# Shaping a minibinder against SufT

The target is the Fe-S cluster assembly protein SufT, from Actinomycetes: MGSSEYTIIELSQNCQATVIPGGQPMLLQAGEEVVVTQTLGGSVTVQTGMGYLVRISAEDSAALGLSSLLPETVITDQGPFDLDQVLAQLKNVFDPEIPINVVDLGLIYLCQAEPLPDGTHRVDVRMSMTAPGCGMGDVLKEDARTAIQSVPGVSEIDIELIWDPPWSQDRMSDAARLQLGMY

The starting binder is a helical protein of 94 residues: MSDIEKVIEKVRELLFVAKNEQDFEKSKKLLKELIELADKVELDSKEFEFFKRKLRQFARETSTKEGYEFYRMQRIVALHAFEKFLEEKLKERQ

Predicted structure:
Amino acid sequence: MGSSEYTIIELSQNCQATVIPGGQPMLLQAGEEVVVTQTLGGSVTVQTGMGYLVRISAEDSAALGLSSLLPETVITDQGPFDLDQVLAQLKNVFDPEIPINVVDLGLIYLCQAEPLPDGTHRVDVRMSMTAPGCGMGDVLKEDARTAIQSVPGVSEIDIELIWDPPWSQDRMSDAARLQLGMY
Amino acid sequence: MSDIEKVIEKVRELLFVAKNEQDFEKSKKLLKELIELADKVELDSKEFEFFKRKLRQFARETSTKEGYEFYRMQRIVALHAFEKFLEEKLKERQ
Repeated sequence: MGSSEYTIIELSQNCQATVIPGGQPMLLQAGEEVVVTQTLGGSVTVQTGMGYLVRISAEDSAALGLSSLLPETVITDQGPFDLDQVLAQLKNVFDPEIPINVVDLGLIYLCQAEPLPDGTHRVDVRMSMTAPGCGMGDVLKEDARTAIQSVPGVSEIDIELIWDPPWSQDRMSDAARLQLGMY
Repeated sequence: MSDIEKVIEKVRELLFVAKNEQDFEKSKKLLKELIELADKVELDSKEFEFFKRKLRQFARETSTKEGYEFYRMQRIVALHAFEKFLEEKLKERQ
């Protein structure tokens, strides 16, 4: 049975959300009808009856009846630190409006690590957003921090939003381009 | 051509322009035409009403070149969803 991704759901309880693109908090009320536009990476993007586009965290998605959208803990080895695991975890972080992870979308401008004296690692990430001045940056930074925290051996994480150079579609991977039919 | 088929064709034209030509003025014209076609469709669906509101949001964003350029990717994503929805509804009538 084919169905639109844009399904209508009535909230079962009050629900905290973040307005897209400004980043302002908003409380959605029980009984309110919303249209779900995206359910990737554990979070949910919806449009409200008043026309706001908002992001709901995985923790708050119970109000939508989409229980257990929290990402399952990625099973990681207890082995030595591996930067490739950081990149793999970042592939679980998605843009709230574009159904492509931040790595394939080309938003990660720099991802590097350095060892610390205690044997753990500091991870530094520089990332951008698809639209200049987008207010969702703090949300995406927190999503990325959470993803990186799951990697064994990481003790310090620094994520910097950068706007120069501005993002362009040239930064998308070939897989991402194919997904959007942009060859 | 049925009313839904006309809307689908216009969605595809707008998608082609957004992906390949990136022509602001042509997109504004096509979007206005799409809204007019969509408003003529009688379809008892809350999802359809949502998509029609989305089209008006796109019109506001496309009132300036900056808004057109900044949100182009988001429009492409939503228009694909609208096309898919319309194709499903067309099949249901058949």

Binder helix 3 lies against target Y6 and the strand residues I8, E33, V35 and Q47. Helix 4 reaches target loops containing E97 to P99, P132 and W167, while helix 1 meets target L180 to M182.

All structures and outcomes here are computed, and none has been confirmed by experiment. Each design is compared with the parent, meaning the best design so far.

## The end of helix 4

Problem: Binder E88 has no lasting contact with the target. True or false: E88->Y is predicted to bind less tightly than the parent.

Solution: True, it is predicted to bind less tightly, so E88 stays. The design cannot be placed reliably on the target, and the contacts do not explain why.

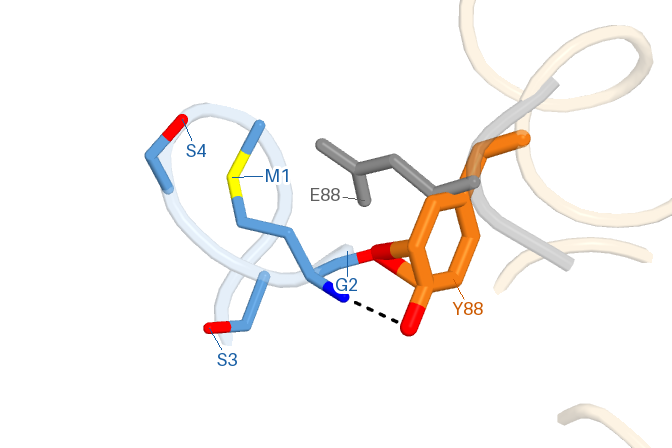
E88->Y near target M1 to S4, with the old side chain gray, the new one orange and target residues blue. In every panel, a dashed line is a polar contact in that particular model; the text counts only contacts that most of the models share.

## The target's strands and the P132 loop

Problem: Binder F50, on helix 3, rests against target Y6, V35 and Q47. Does F50->L make the binder stickier in the prediction?

Solution: No, it is predicted to be far less sticky, and F50 stays. No dependable binding arrangement emerges. Leucine is also hydrophobic, so the ring's size and flat shape probably matter.

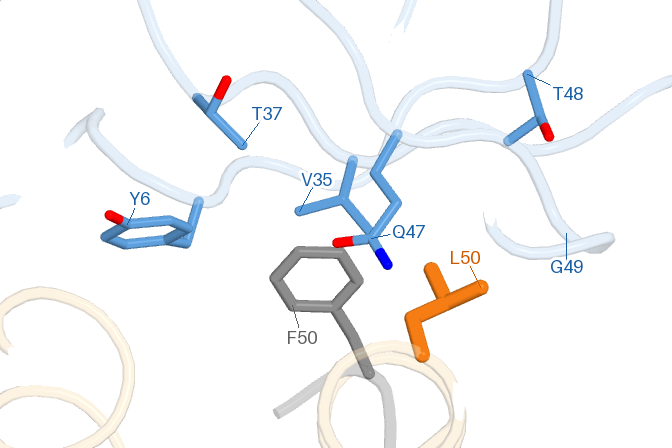
F50->L among target Y6, V35 and Q47.

Problem: Binder F16, on helix 1, makes no consistent target contact, while F70, on helix 4, leans on target P132. Is F16->Y together with F70->Y an upgrade?

Solution: No, more of a predicted sidegrade, and neither change is kept. Y16 still has no regular partner. Y70 lies along target A131, P132 and G133 and hydrogen bonds to the backbone of P132 and C134. Those bonds may only repay the cost of taking polar groups out of water.

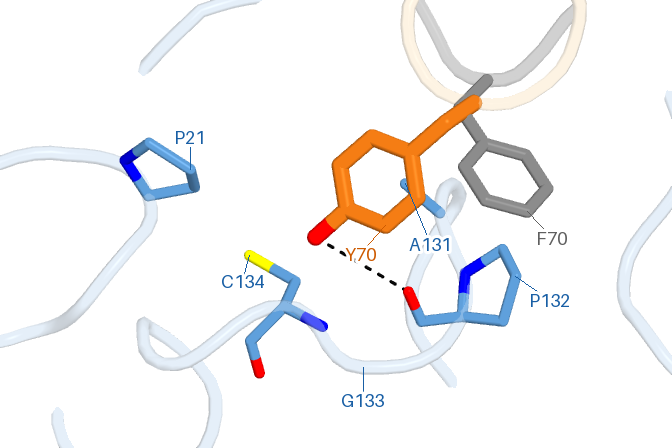
F70->Y beside target P21 and A131 to C134.

Problem: F50->I alters the binder ring on target Y6, V35 and Q47, and R72->L replaces a helix 4 arginine that hydrogen bonds to target Q169. Would you say the pair pushes predicted affinity up or down?

Solution: Down, in the prediction, so the parent stands. The binder's placement becomes uncertain. Losing either the ring or the hydrogen bond could be responsible, and this design cannot separate them.

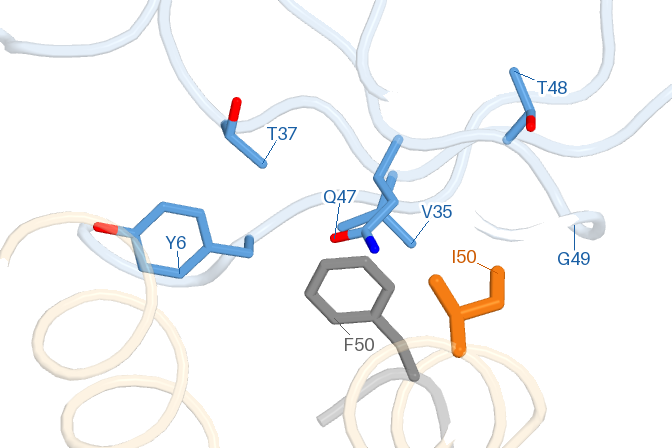
F50->I among target Y6, V35 and Q47 to G49.

Problem: F50->E puts a carboxylate where the binder meets target Y6, V35 and Q47. True or false: modelled binding is looser than the parent's.

Solution: True, modelled binding is far looser, and F50 stays. Again there is no trustworthy complex to inspect. Burying a charge beside valine is probably costly, but leucine also fares badly, so the missing ring is the likelier common cause.

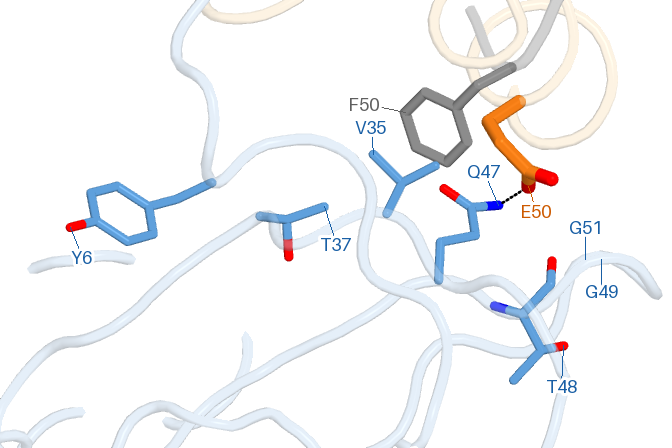
F50->E near target Y6, V35, Q47 and G51.

Problem: Return to binder F70, against target P132. Should we expect F70->V to make the binder stickier?

Solution: No, it is predicted to be about equally sticky, and F70 remains. Valine touches target A131 and P132, suggesting that a smaller nonpolar group serves this loop about as well.

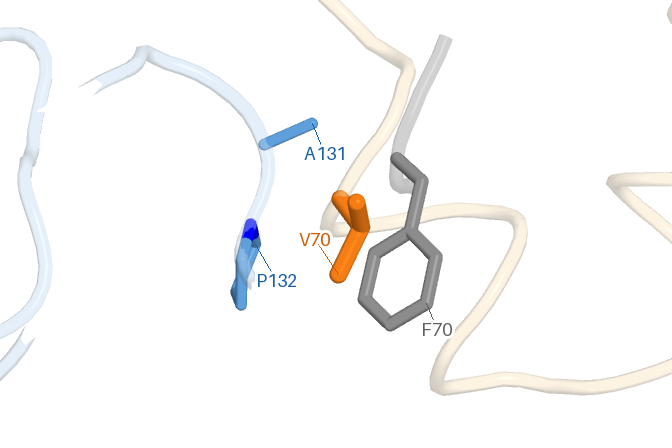
F70->V next to target A131 and P132.

Problem: Binder K46, on helix 3, lies against target I8 and forms a salt bridge with target E33. Is K46->G an upgrade?

Solution: No, a large predicted downgrade, so K46 stays. The design finds no convincing position on the target. Glycine offers neither lysine's hydrocarbon stem nor its charge, and its flexibility may also loosen the helix.

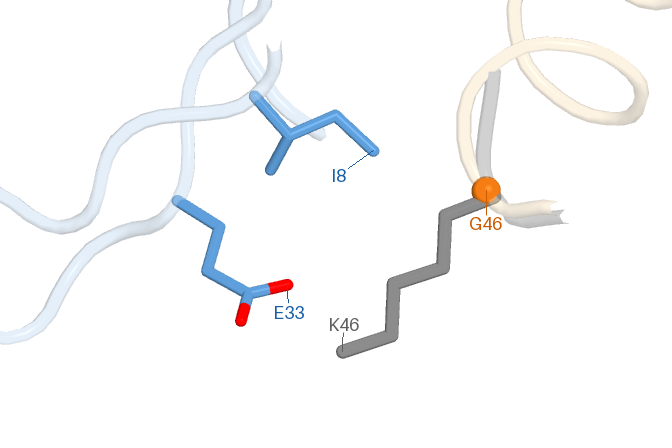
K46->G laid onto the parent's pose, with target I8 and E33.

Problem: Binder K54, also on helix 3, only grazes target Q47 and L53. Which way do you think K54->R moves computed affinity?

Solution: Computed affinity goes up, and this design becomes the parent. R54 presses against target Q47 and hydrogen bonds to the backbone of G51. The binder also shifts: F50 leaves target Y6 for I8, E33 and V34, while F70 loses target P132 and M73 loses target M172. The benefit may come from the new bond, the reseating or both.

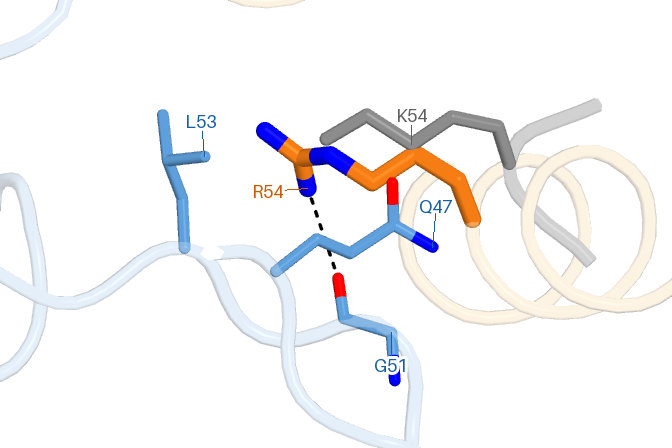
K54->R beside target Q47, G51 and L53.

Problem: Binder F70 now touches target P21, A131 and C134. True or false: in this setting, F70->Y alone is predicted to bind less tightly than the parent.

Solution: False; predicted binding is roughly equal, and F70 is retained. Tyrosine contacts target P21, A131 and P132. Taken with the valine result, this suggests a tolerant position.

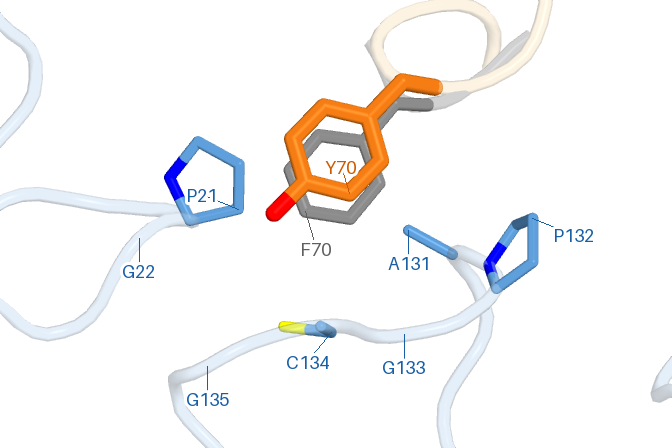
F70->Y with target P21, G22 and A131 to G135.

## The target's G181, I98 and G51 loops

Problem: Binder K19, on helix 1, hydrogen bonds to the backbone of target L180 and G181 and rests on G181 and M182. Binder R53, on helix 3, just brushes target G49 and G51. Do K19->I and R53->N together make the modelled binder stickier?

Solution: Yes, it is predicted to be stickier, and both changes pass into the parent. I19 sits against target M182, and its backbone hydrogen bonds to target Q169. N53 bonds to the backbone of target G49, while binder H80 loses its bond to the backbone of target L180. Isoleucine plausibly suits the greasy methionine, and a short amide the nearby loop, but neither can be credited alone.

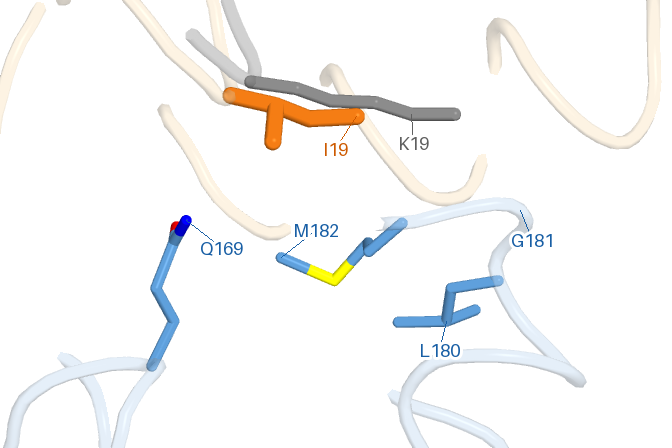
K19->I near target Q169 and L180 to M182.

Problem: Binder M73, on helix 4, nestles against target I98 and W167. Is M73->A an upgrade?

Solution: No, a steep predicted downgrade, so M73 stays. Alanine still touches target I98 but no longer reaches W167. Binder R54 gains a salt bridge to target E97, yet binder I19, R60 and Q74 lose their respective contacts with target Q169, M50 and L53. Methionine's length probably fills a hydrophobic space and helps seat the rest of the interface.

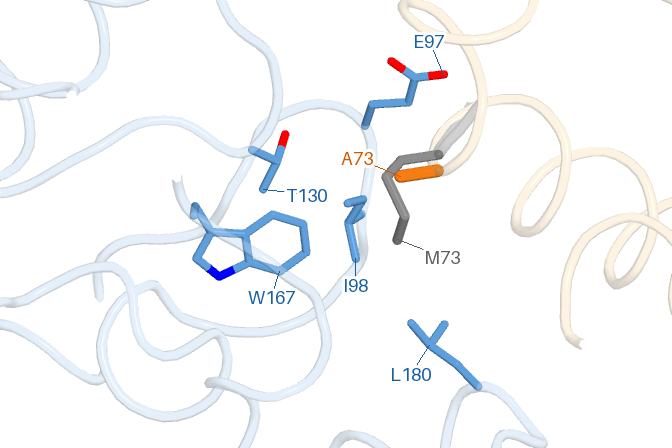
M73->A among target E97, I98, T130, W167 and L180.

Problem: Binder Q57, on helix 3, lies over target G51 and Y52. What is your view: does Q57->F push predicted affinity up or down?

Solution: Up, by the prediction, and F57 joins the parent. It touches the same target residues, but a flat ring probably fits better over glycine and beside tyrosine. Binder H80 regains its bond to the backbone of target L180, while binder E47, F50 and F70 lose packing with target I8, G49 and A131, respectively.

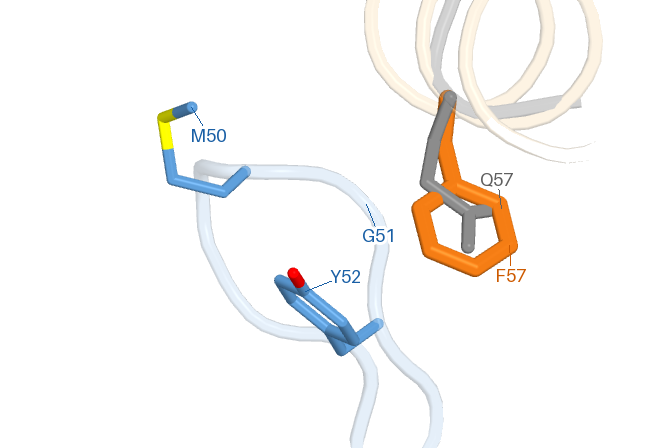
Q57->F beside target M50, G51 and Y52.

Problem: Binder L15, on helix 1, has no persistent partner on the target. True or false: L15->F weakens computed binding.

Solution: False; computed binding is tighter, and F15 is carried forward. The ring reaches target G181, likely because a larger side chain can cover backbone that glycine leaves exposed. On helix 4, V77 picks up target L180 and I76 lets go of target M182.

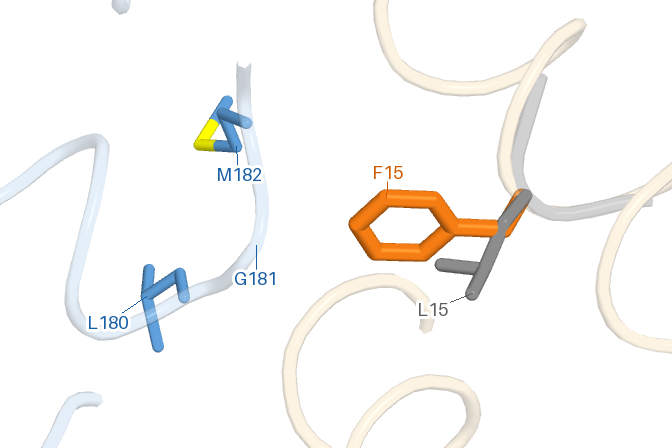
L15->F near target L180, G181 and M182.

Problem: Binder R54 now contacts target Q47, G51 and L53 and hydrogen bonds to the G51 backbone. Does R54->A make the binder stickier in the prediction?

Solution: Yes, it is predicted to be stickier, and this becomes the parent. Alanine merely skims target Q47, so the contacts do not explain the gain. Arginine beats lysine in an earlier parent, but neighbouring binder positions 53 and 57 now differ. Perhaps in these surroundings a small, helix-favoring residue is worth more than a long, flexible one.

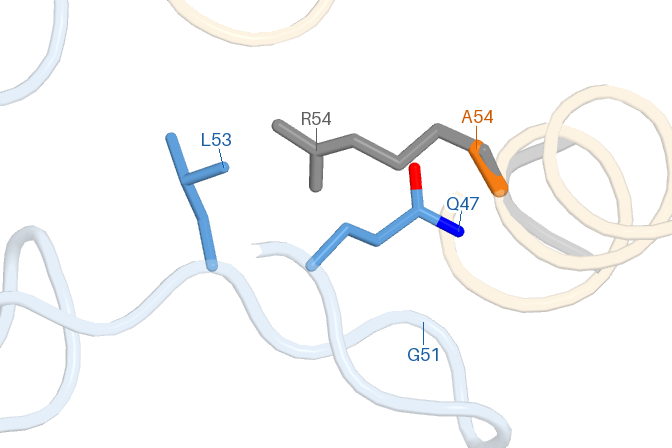
R54->A beside target Q47, G51 and L53.

Problem: Binder R60, on helix 3, hydrogen bonds to the backbone of target M50. Is R60->K an upgrade?

Solution: No, the prediction makes it a sidegrade, and R60 stays. Lysine holds no stable contact with the target, which suggests that the arginine's bond contributes little.

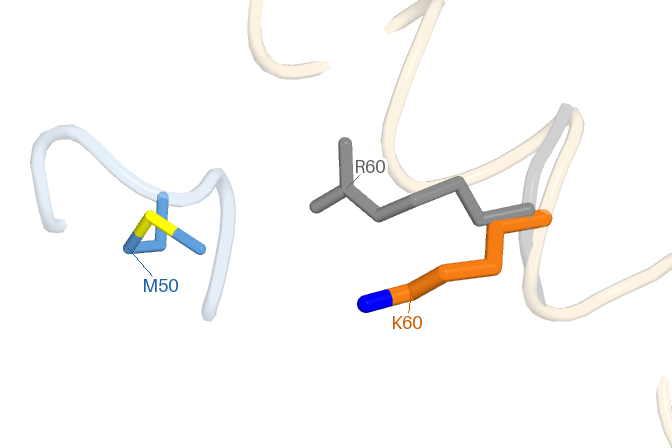
R60->K near target M50.

## The whole interface

The best design carries L15->F, K19->I, R53->N, K54->A (by way of arginine) and Q57->F. It is predicted to bind far better than the starting binder, with a confidently modelled interface.

Its sequence is: MSDIEKVIEKVRELFFVAINEQDFEKSKKLLKELIELADKVELDSKEFEFFKNALRFFARETSTKEGYEFYRMQRIVALHAFEKFLEEKLKERQ

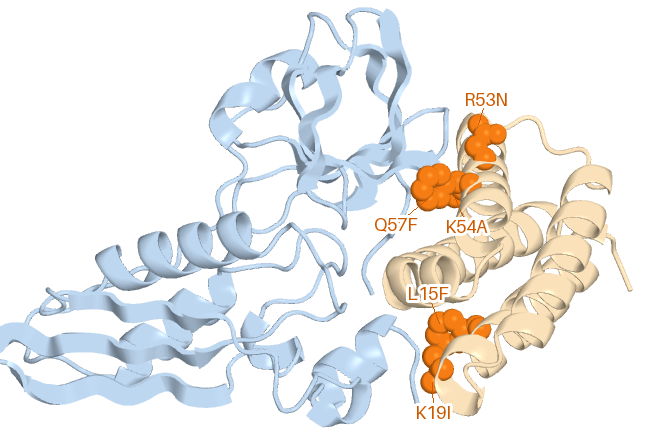
The final complex, with the target pale blue, the binder pale orange and side chains that differ from the start as orange spheres.

So what does SufT want from a binder? The predictions favor three anchors: an aromatic ring at binder position 50 over target V35 and Q47, a long positive side chain at 46 beside target I8 and E33, and a long hydrophobic one at 73 reaching target I98 and W167.

Around these, they favor phenylalanine at binder positions 15 and 57, against the target's G181 and G51 loops. They also favor isoleucine at 19 and asparagine at 53, tested only as a pair, and, with all those in place, a small alanine at 54. Binder positions 60 and 70 tolerate the replacements tried, and an extra hydrogen bond is no guarantee of better predicted binding.

The predictions argue against trading binder F50 for an aliphatic or acidic residue, cutting back K46 or M73, or placing tyrosine at 88, even though E88 has no regular contact with the target.